Client: My target is the putative HNH nuclease YajD from Lactobacillales: MEEADKNRHDKYMAQRYNKQTRNRNETKQEQTSFYRTKQWVELRKVVLNRDSYLCQYCAAQGRVTPAKVVDHIVPIEYDVDRKADVENLAIICGRCHSKKTAWEQSYYGTGTQQTKHSVPEIKSVAAIAKLIEK

The starting design is a 90-residue minibinder: NDEEEAVRIGREMKENLDRIRHKMVKALESPEDKIEILEEFLDVAQDEIEVVEDIDPESFNEKGKQIMKDFLNKLEKEVKEEIEEEKKKL

How does it sit on the target?

Consultant: It uses two helices and a loop. On binder helix 1, E5, R8 and E12 form salt bridges with target K38, E42 and K45, respectively. Binder L17, I20, F41 and V44 gather around target Y53, while D47 and E48 on helix 2 pair with target K68 and R44. The binder loop from I55 to F60 lies against target R36, T37, K38 and V41. All structures and binding effects here are computed, and would take experiments to confirm.

Client: What does N16M do on binder helix 1?

Consultant: Predicted affinity is lower. The asparagine rests against target N49, and methionine reaches K45 as well. However, binder I20, M24 and V44 lose their respective contacts with target S52, L54 and K68, suggesting that the longer side chain disturbs the fit farther along.

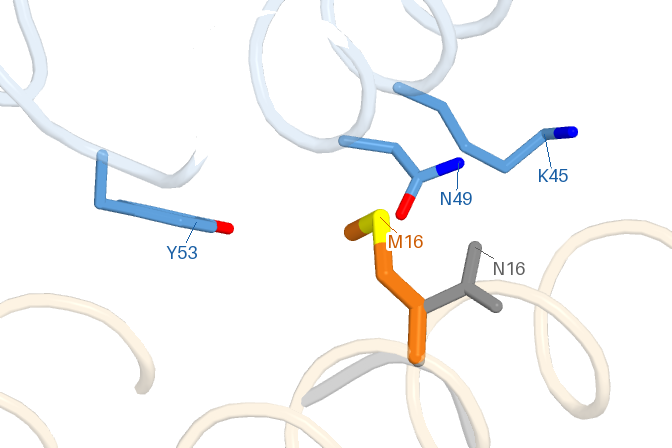
N16M is shown near target K45, N49 and Y53, with the old side chain gray, the new one orange and target residues blue. In every panel, a dashed line is a polar contact in that particular model; a bond that most other predictions lack is treated as absent in the text.

Client: And V51E, on helix 2?

Consultant: This mutant has much lower predicted affinity. Valine sits against target R44, and with glutamate the binder has no reliable placement. Although an acid might seem a natural partner for arginine, the site probably suits compact, nonpolar packing.

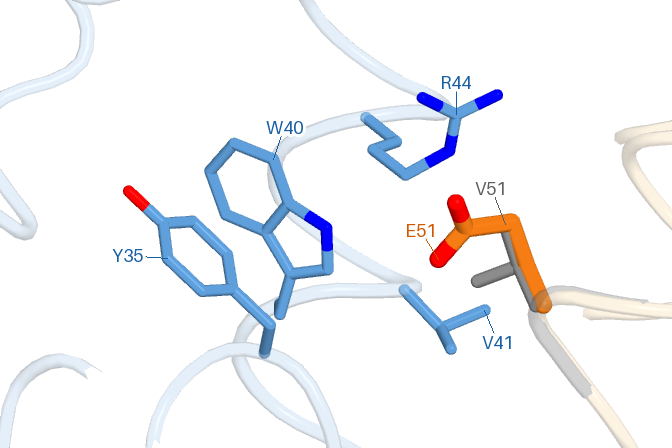
V51E is overlaid on the baseline pose beside target Y35, W40, V41 and R44.

Client: How does D43E on the same helix compare?

Consultant: Predicted affinity is about the same. Aspartate only grazes target K68, whereas the longer glutamate forms a salt bridge with it. The cost of shedding water may offset that attraction, and the baseline keeps D43.

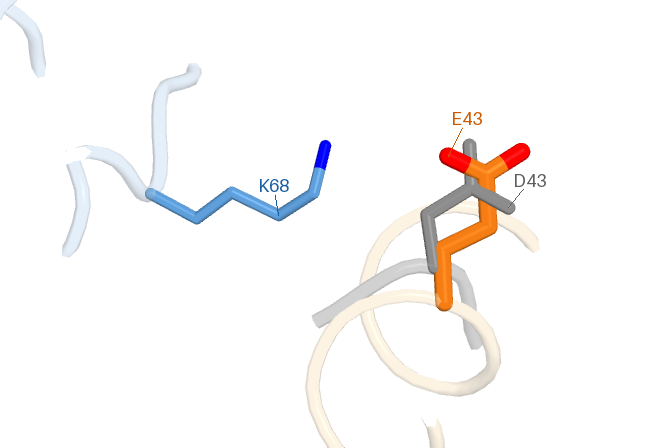
D43E is shown with target K68.

Client: What about D56Q in the binder loop?

Consultant: It leaves predicted affinity essentially unchanged. Glutamine gives up the salt bridge to target R36 but keeps the packing and the hydrogen bond between their backbones. Binder D54 gains a backbone hydrogen bond to that arginine, while binder E40 loses contact with target P66. The charge at position 56 appears dispensable.

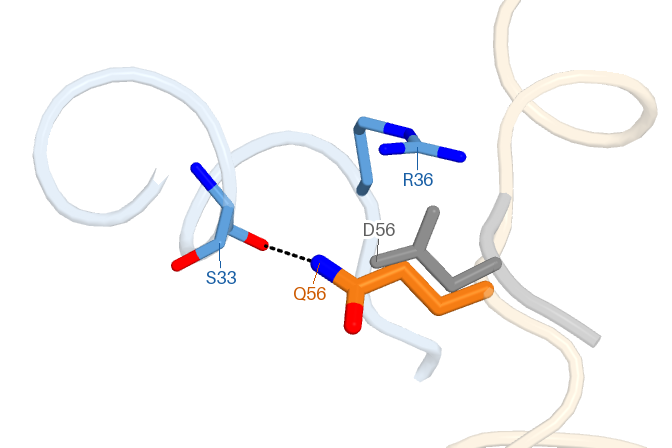
D56Q appears beside target S33 and R36.

Client: What happens with V44W on helix 2?

Consultant: Predicted affinity is lower than the baseline's. Valine fits against target Y53 and K68, but the mutant adopts a different pose, with tryptophan against target S118, V119 and P120. The large ring probably cannot be accommodated in the original arrangement.

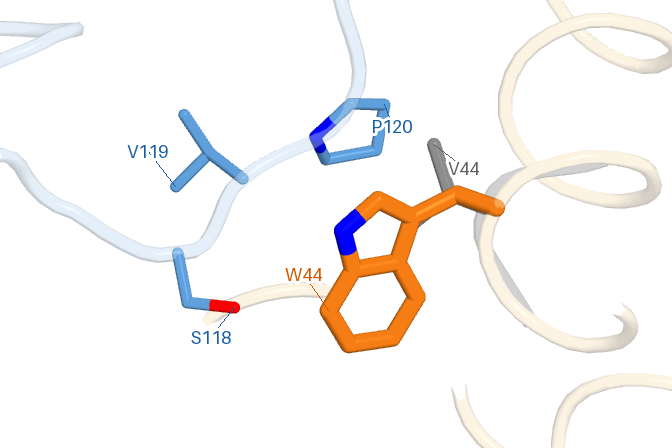
V44W is drawn in the mutant's pose with target S118, V119 and P120.

Client: And E48M, a turn farther along?

Consultant: The substitution lowers predicted affinity. Glutamate forms a salt bridge with target R44, whereas methionine only brushes R44 and Y53. The bridge from binder D47 to target K68 disappears too, so the mutant seems to trade useful charge pairing for very little packing.

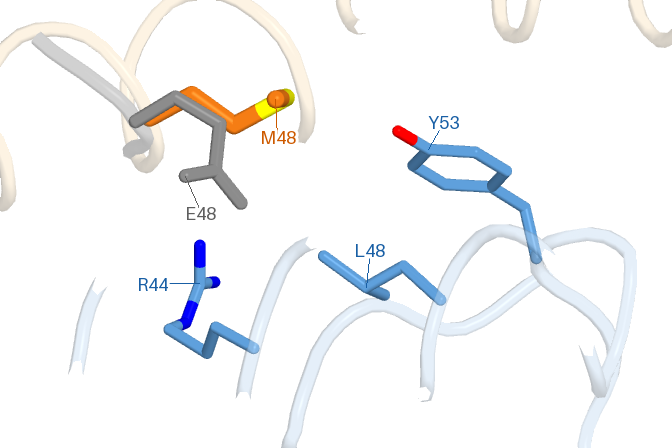
E48M is shown among target R44, L48 and Y53.

Client: How does F60Y in the loop fare?

Consultant: Predicted affinity is far lower. Phenylalanine lies against target K38, and the tyrosine mutant has no dependable pose. The added hydroxyl may be hard to accommodate, though the contacts do not establish why.

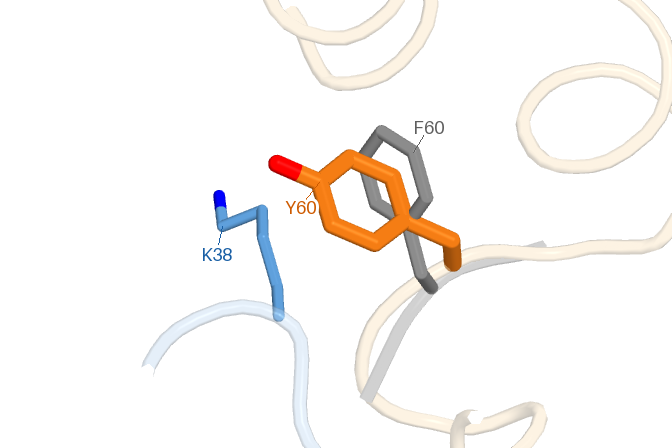
F60Y is overlaid on the baseline pose next to target K38.

Client: What does N16Y do on helix 1?

Consultant: It gives much lower predicted affinity. Where asparagine touches target N49, tyrosine leaves the binder's placement uncertain. Together with the methionine result, this suggests that the position favors a small polar side chain over a larger, more hydrophobic one.

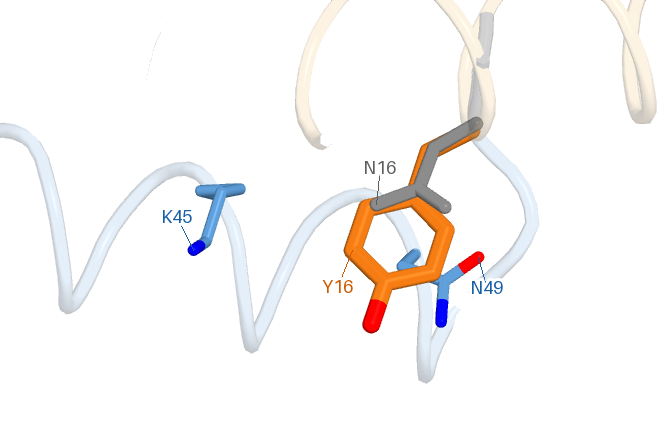
N16Y is placed on the baseline pose with target K45 and N49.

Client: And V44F on helix 2?

Consultant: Here predicted affinity is far lower. No convincing pose emerges to replace the one with valine against target Y53 and K68. Both aromatic substitutions fare poorly, which points to limited room at this position.

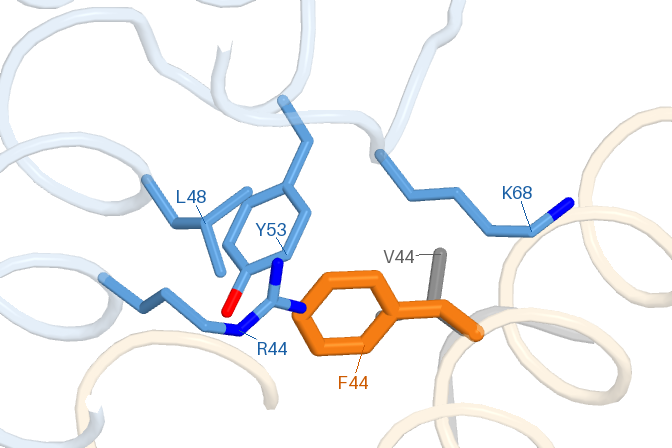
V44F is overlaid on the baseline pose among target R44, L48, Y53 and K68.

Client: What is the effect of R19N on helix 1?

Consultant: Predicted affinity hardly moves. Arginine donates a hydrogen bond to target N49, while the shorter asparagine makes no lasting target contact. Binder E40 also loses touch with target P66. Neither interaction seems essential, and the starting design remains the baseline.

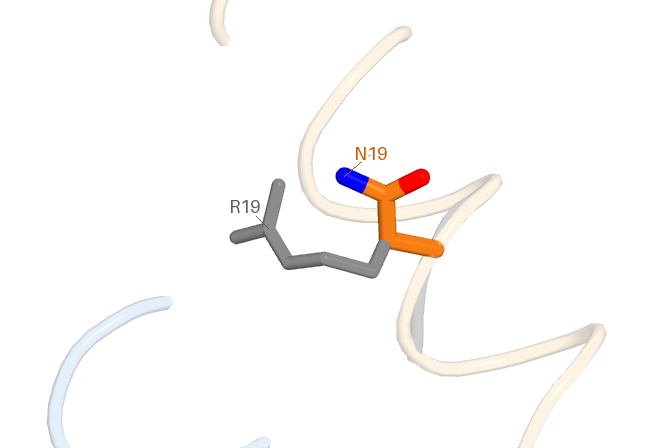
R19N is shown with no target residue near enough to draw.

Client: What about F60M in the loop?

Consultant: Predicted affinity is higher, and this mutant becomes the baseline. Methionine lies against target K38 as phenylalanine does, and binder D2 gains a salt bridge to the same lysine. A flexible, nonpolar chain may settle there more easily than the rigid ring of phenylalanine or tyrosine.

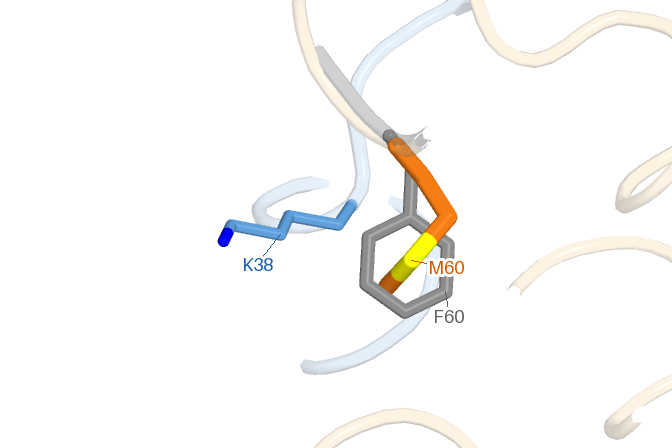
F60M is drawn in the mutant's pose beside target K38.

Client: With M60 in place, what does I20T do on helix 1?

Consultant: It lowers predicted affinity. Isoleucine covers target S52 and Y53, but threonine reaches only Y53. The smaller, more polar side chain probably supplies too little hydrophobic surface for this target loop.

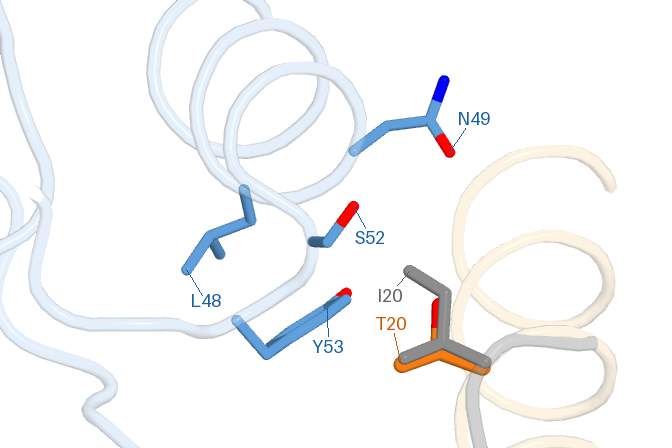
I20T appears with target L48, N49, S52 and Y53.

Client: And reversing a loop charge with D56K?

Consultant: Predicted affinity stays level with the baseline. Lysine loses the salt bridge to target R36, retains the packing and backbone hydrogen bond, and adds a hydrogen bond to target S33. Binder D54 also gains a backbone hydrogen bond to target R36. Acidic, neutral and basic residues perform alike here, so the backbone likely matters more than the charge. D56 stays.

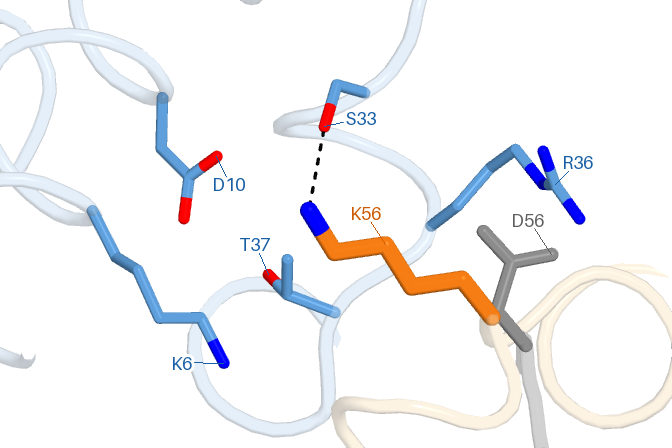
D56K is shown with target K6, D10, S33, R36 and T37.

Client: How does E5A, early in helix 1, compare?

Consultant: Its predicted affinity is lower. In the baseline, glutamate both leans on target K38 and forms a salt bridge with it. Alanine is short and uncharged and holds no steady contact, which plausibly accounts for the drop.

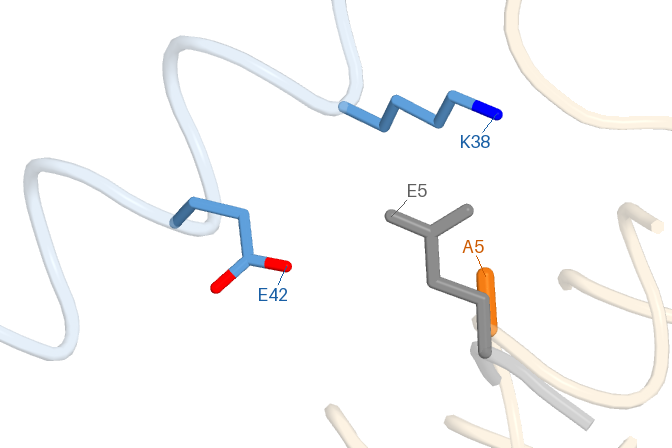
E5A is drawn near target K38 and E42.

Client: What happens with I55W in the loop?

Consultant: Predicted affinity is much lower. Isoleucine nestles among target R36, T37 and V41, whereas tryptophan meets target Y12 and Y17 in a different pose. The original niche is probably too tight for a double ring.

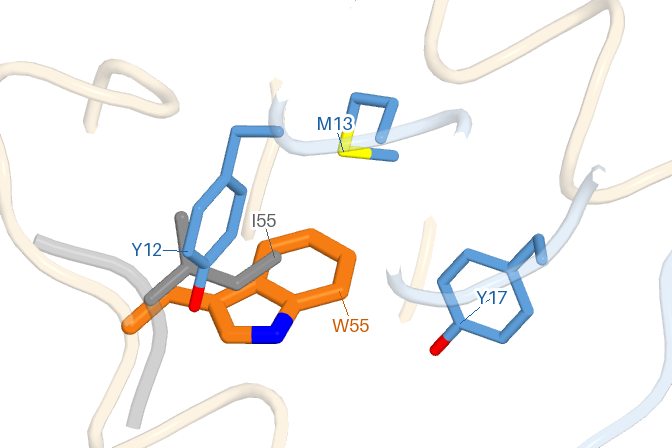
I55W is shown in the mutant's pose with target Y12, M13 and Y17.

Client: And L17A on helix 1?

Consultant: Predicted affinity is much higher, so A17 joins M60 in the baseline. Leucine presses against target Y53, while alanine scarcely reaches it. Relative to the previous baseline, binder F41 gains packing with Y53, and binder D43 with target K68. Removing bulk may let the neighboring residues seat better around the tyrosine.

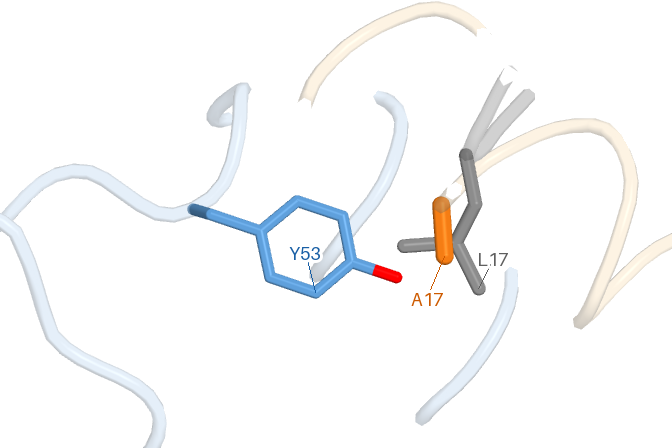
L17A appears beside target Y53.

Client: What does E50Q do on helix 2?

Consultant: There is no appreciable change in predicted affinity. Neither glutamate nor glutamine keeps a contact with the target, so removing the charge presumably matters little to the interface. The baseline retains E50.

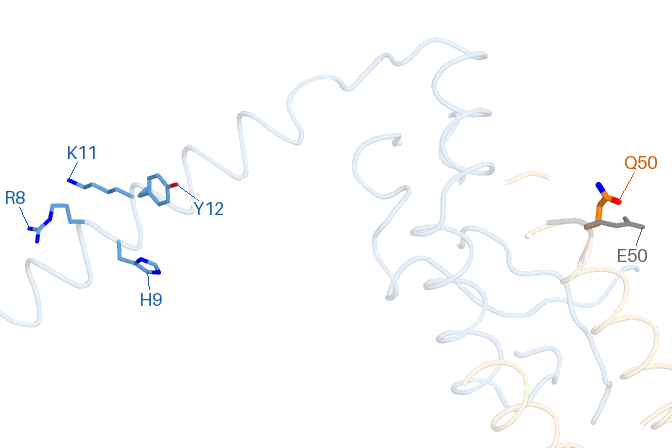
E50Q is drawn with target R8, H9, K11 and Y12.

Client: How about E40F on that helix?

Consultant: This mutant has higher predicted affinity and becomes the baseline. Glutamate touches only target P66, whereas phenylalanine spreads across Y53, P66, A67 and K68. Binder M24 also gains contact with target Y53, although binder D43 loses its packing with target K68. The ring seems well suited to the nonpolar surfaces of this patch, including the lysine's hydrocarbon stem.

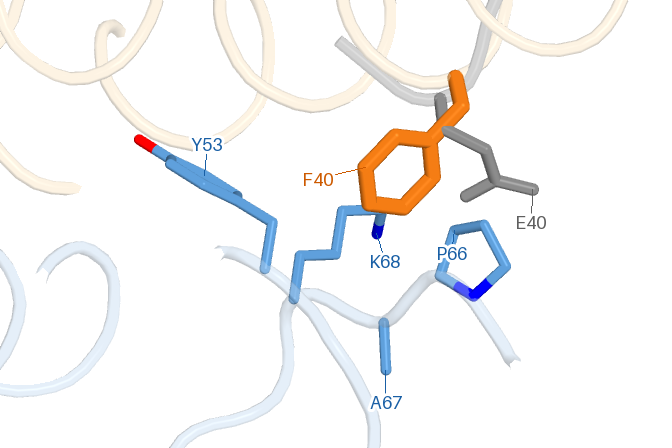
E40F is shown among target Y53, P66, A67 and K68.

Client: And S59T in the loop?

Consultant: Predicted affinity is much the same, so S59 stays. Both side chains carry a hydroxyl, touch target T37 and hydrogen bond to the backbone of target K38. Elsewhere, binder I9 gains packing with target K38, and binder D54 a backbone hydrogen bond to target R36. Binder D2 loses its bridge to target K38, and binder I55 its contact with target T37. These shifts may roughly cancel.

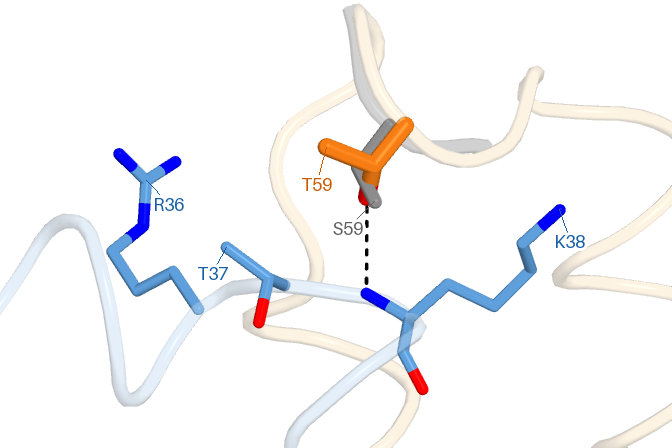
S59T is drawn in the mutant's pose with target R36, T37 and K38.

Client: Which design ranks best overall?

Consultant: The one carrying L17A, E40F and F60M, which has a confidently modelled interface and much higher predicted affinity than the start. Its sequence is: NDEEEAVRIGREMKENADRIRHKMVKALESPEDKIEILEFFLDVAQDEIEVVEDIDPESMNEKGKQIMKDFLNKLEKEVKEEIEEEKKKL

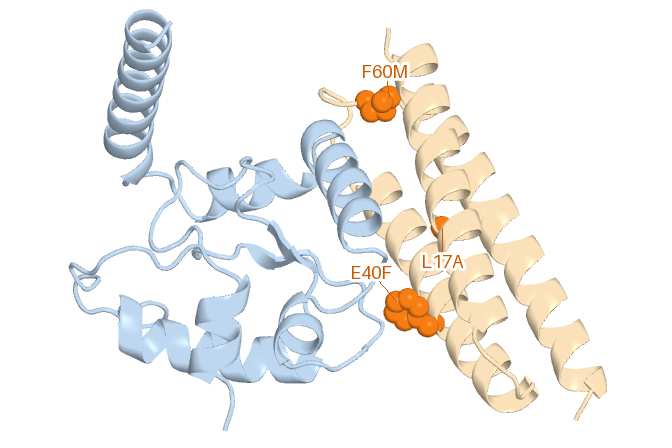
The whole final complex is shown with the target pale blue, the binder pale orange and the side chains changed by L17A, E40F and F60M as orange spheres.

Client: So what does this target want from a binder?

Consultant: The predictions favor carefully sized hydrophobic packing around target Y53. On the binder, that means small alanine at 17, isoleucine at 20, compact valine at 44 and phenylalanine at 40, supported by M24 and F41. Toward the loop, they favor binder V51 against target R44, I55 against target T37 and V41, and flexible methionine at 60 against target K38.

Acidic side chains are favored at binder positions 5 and 48, near target K38 and R44, although in the final model it is binder D2 that bridges to K38. Binder position 56 holds target R36 through its backbone and tolerates either charge, and serine or threonine serves at 59. Positions 19, 43 and 50 tolerate the substitutions tried.

The predictions argue against aromatic rings at binder position 44, tryptophan at 55, tyrosine at 60, methionine or tyrosine at 16, glutamate at 51 and threonine at 20. Added bulk is favored at position 40, where a ring can span target Y53 and the stretch from P66 to K68, while position 17, facing the same tyrosine, does better with less.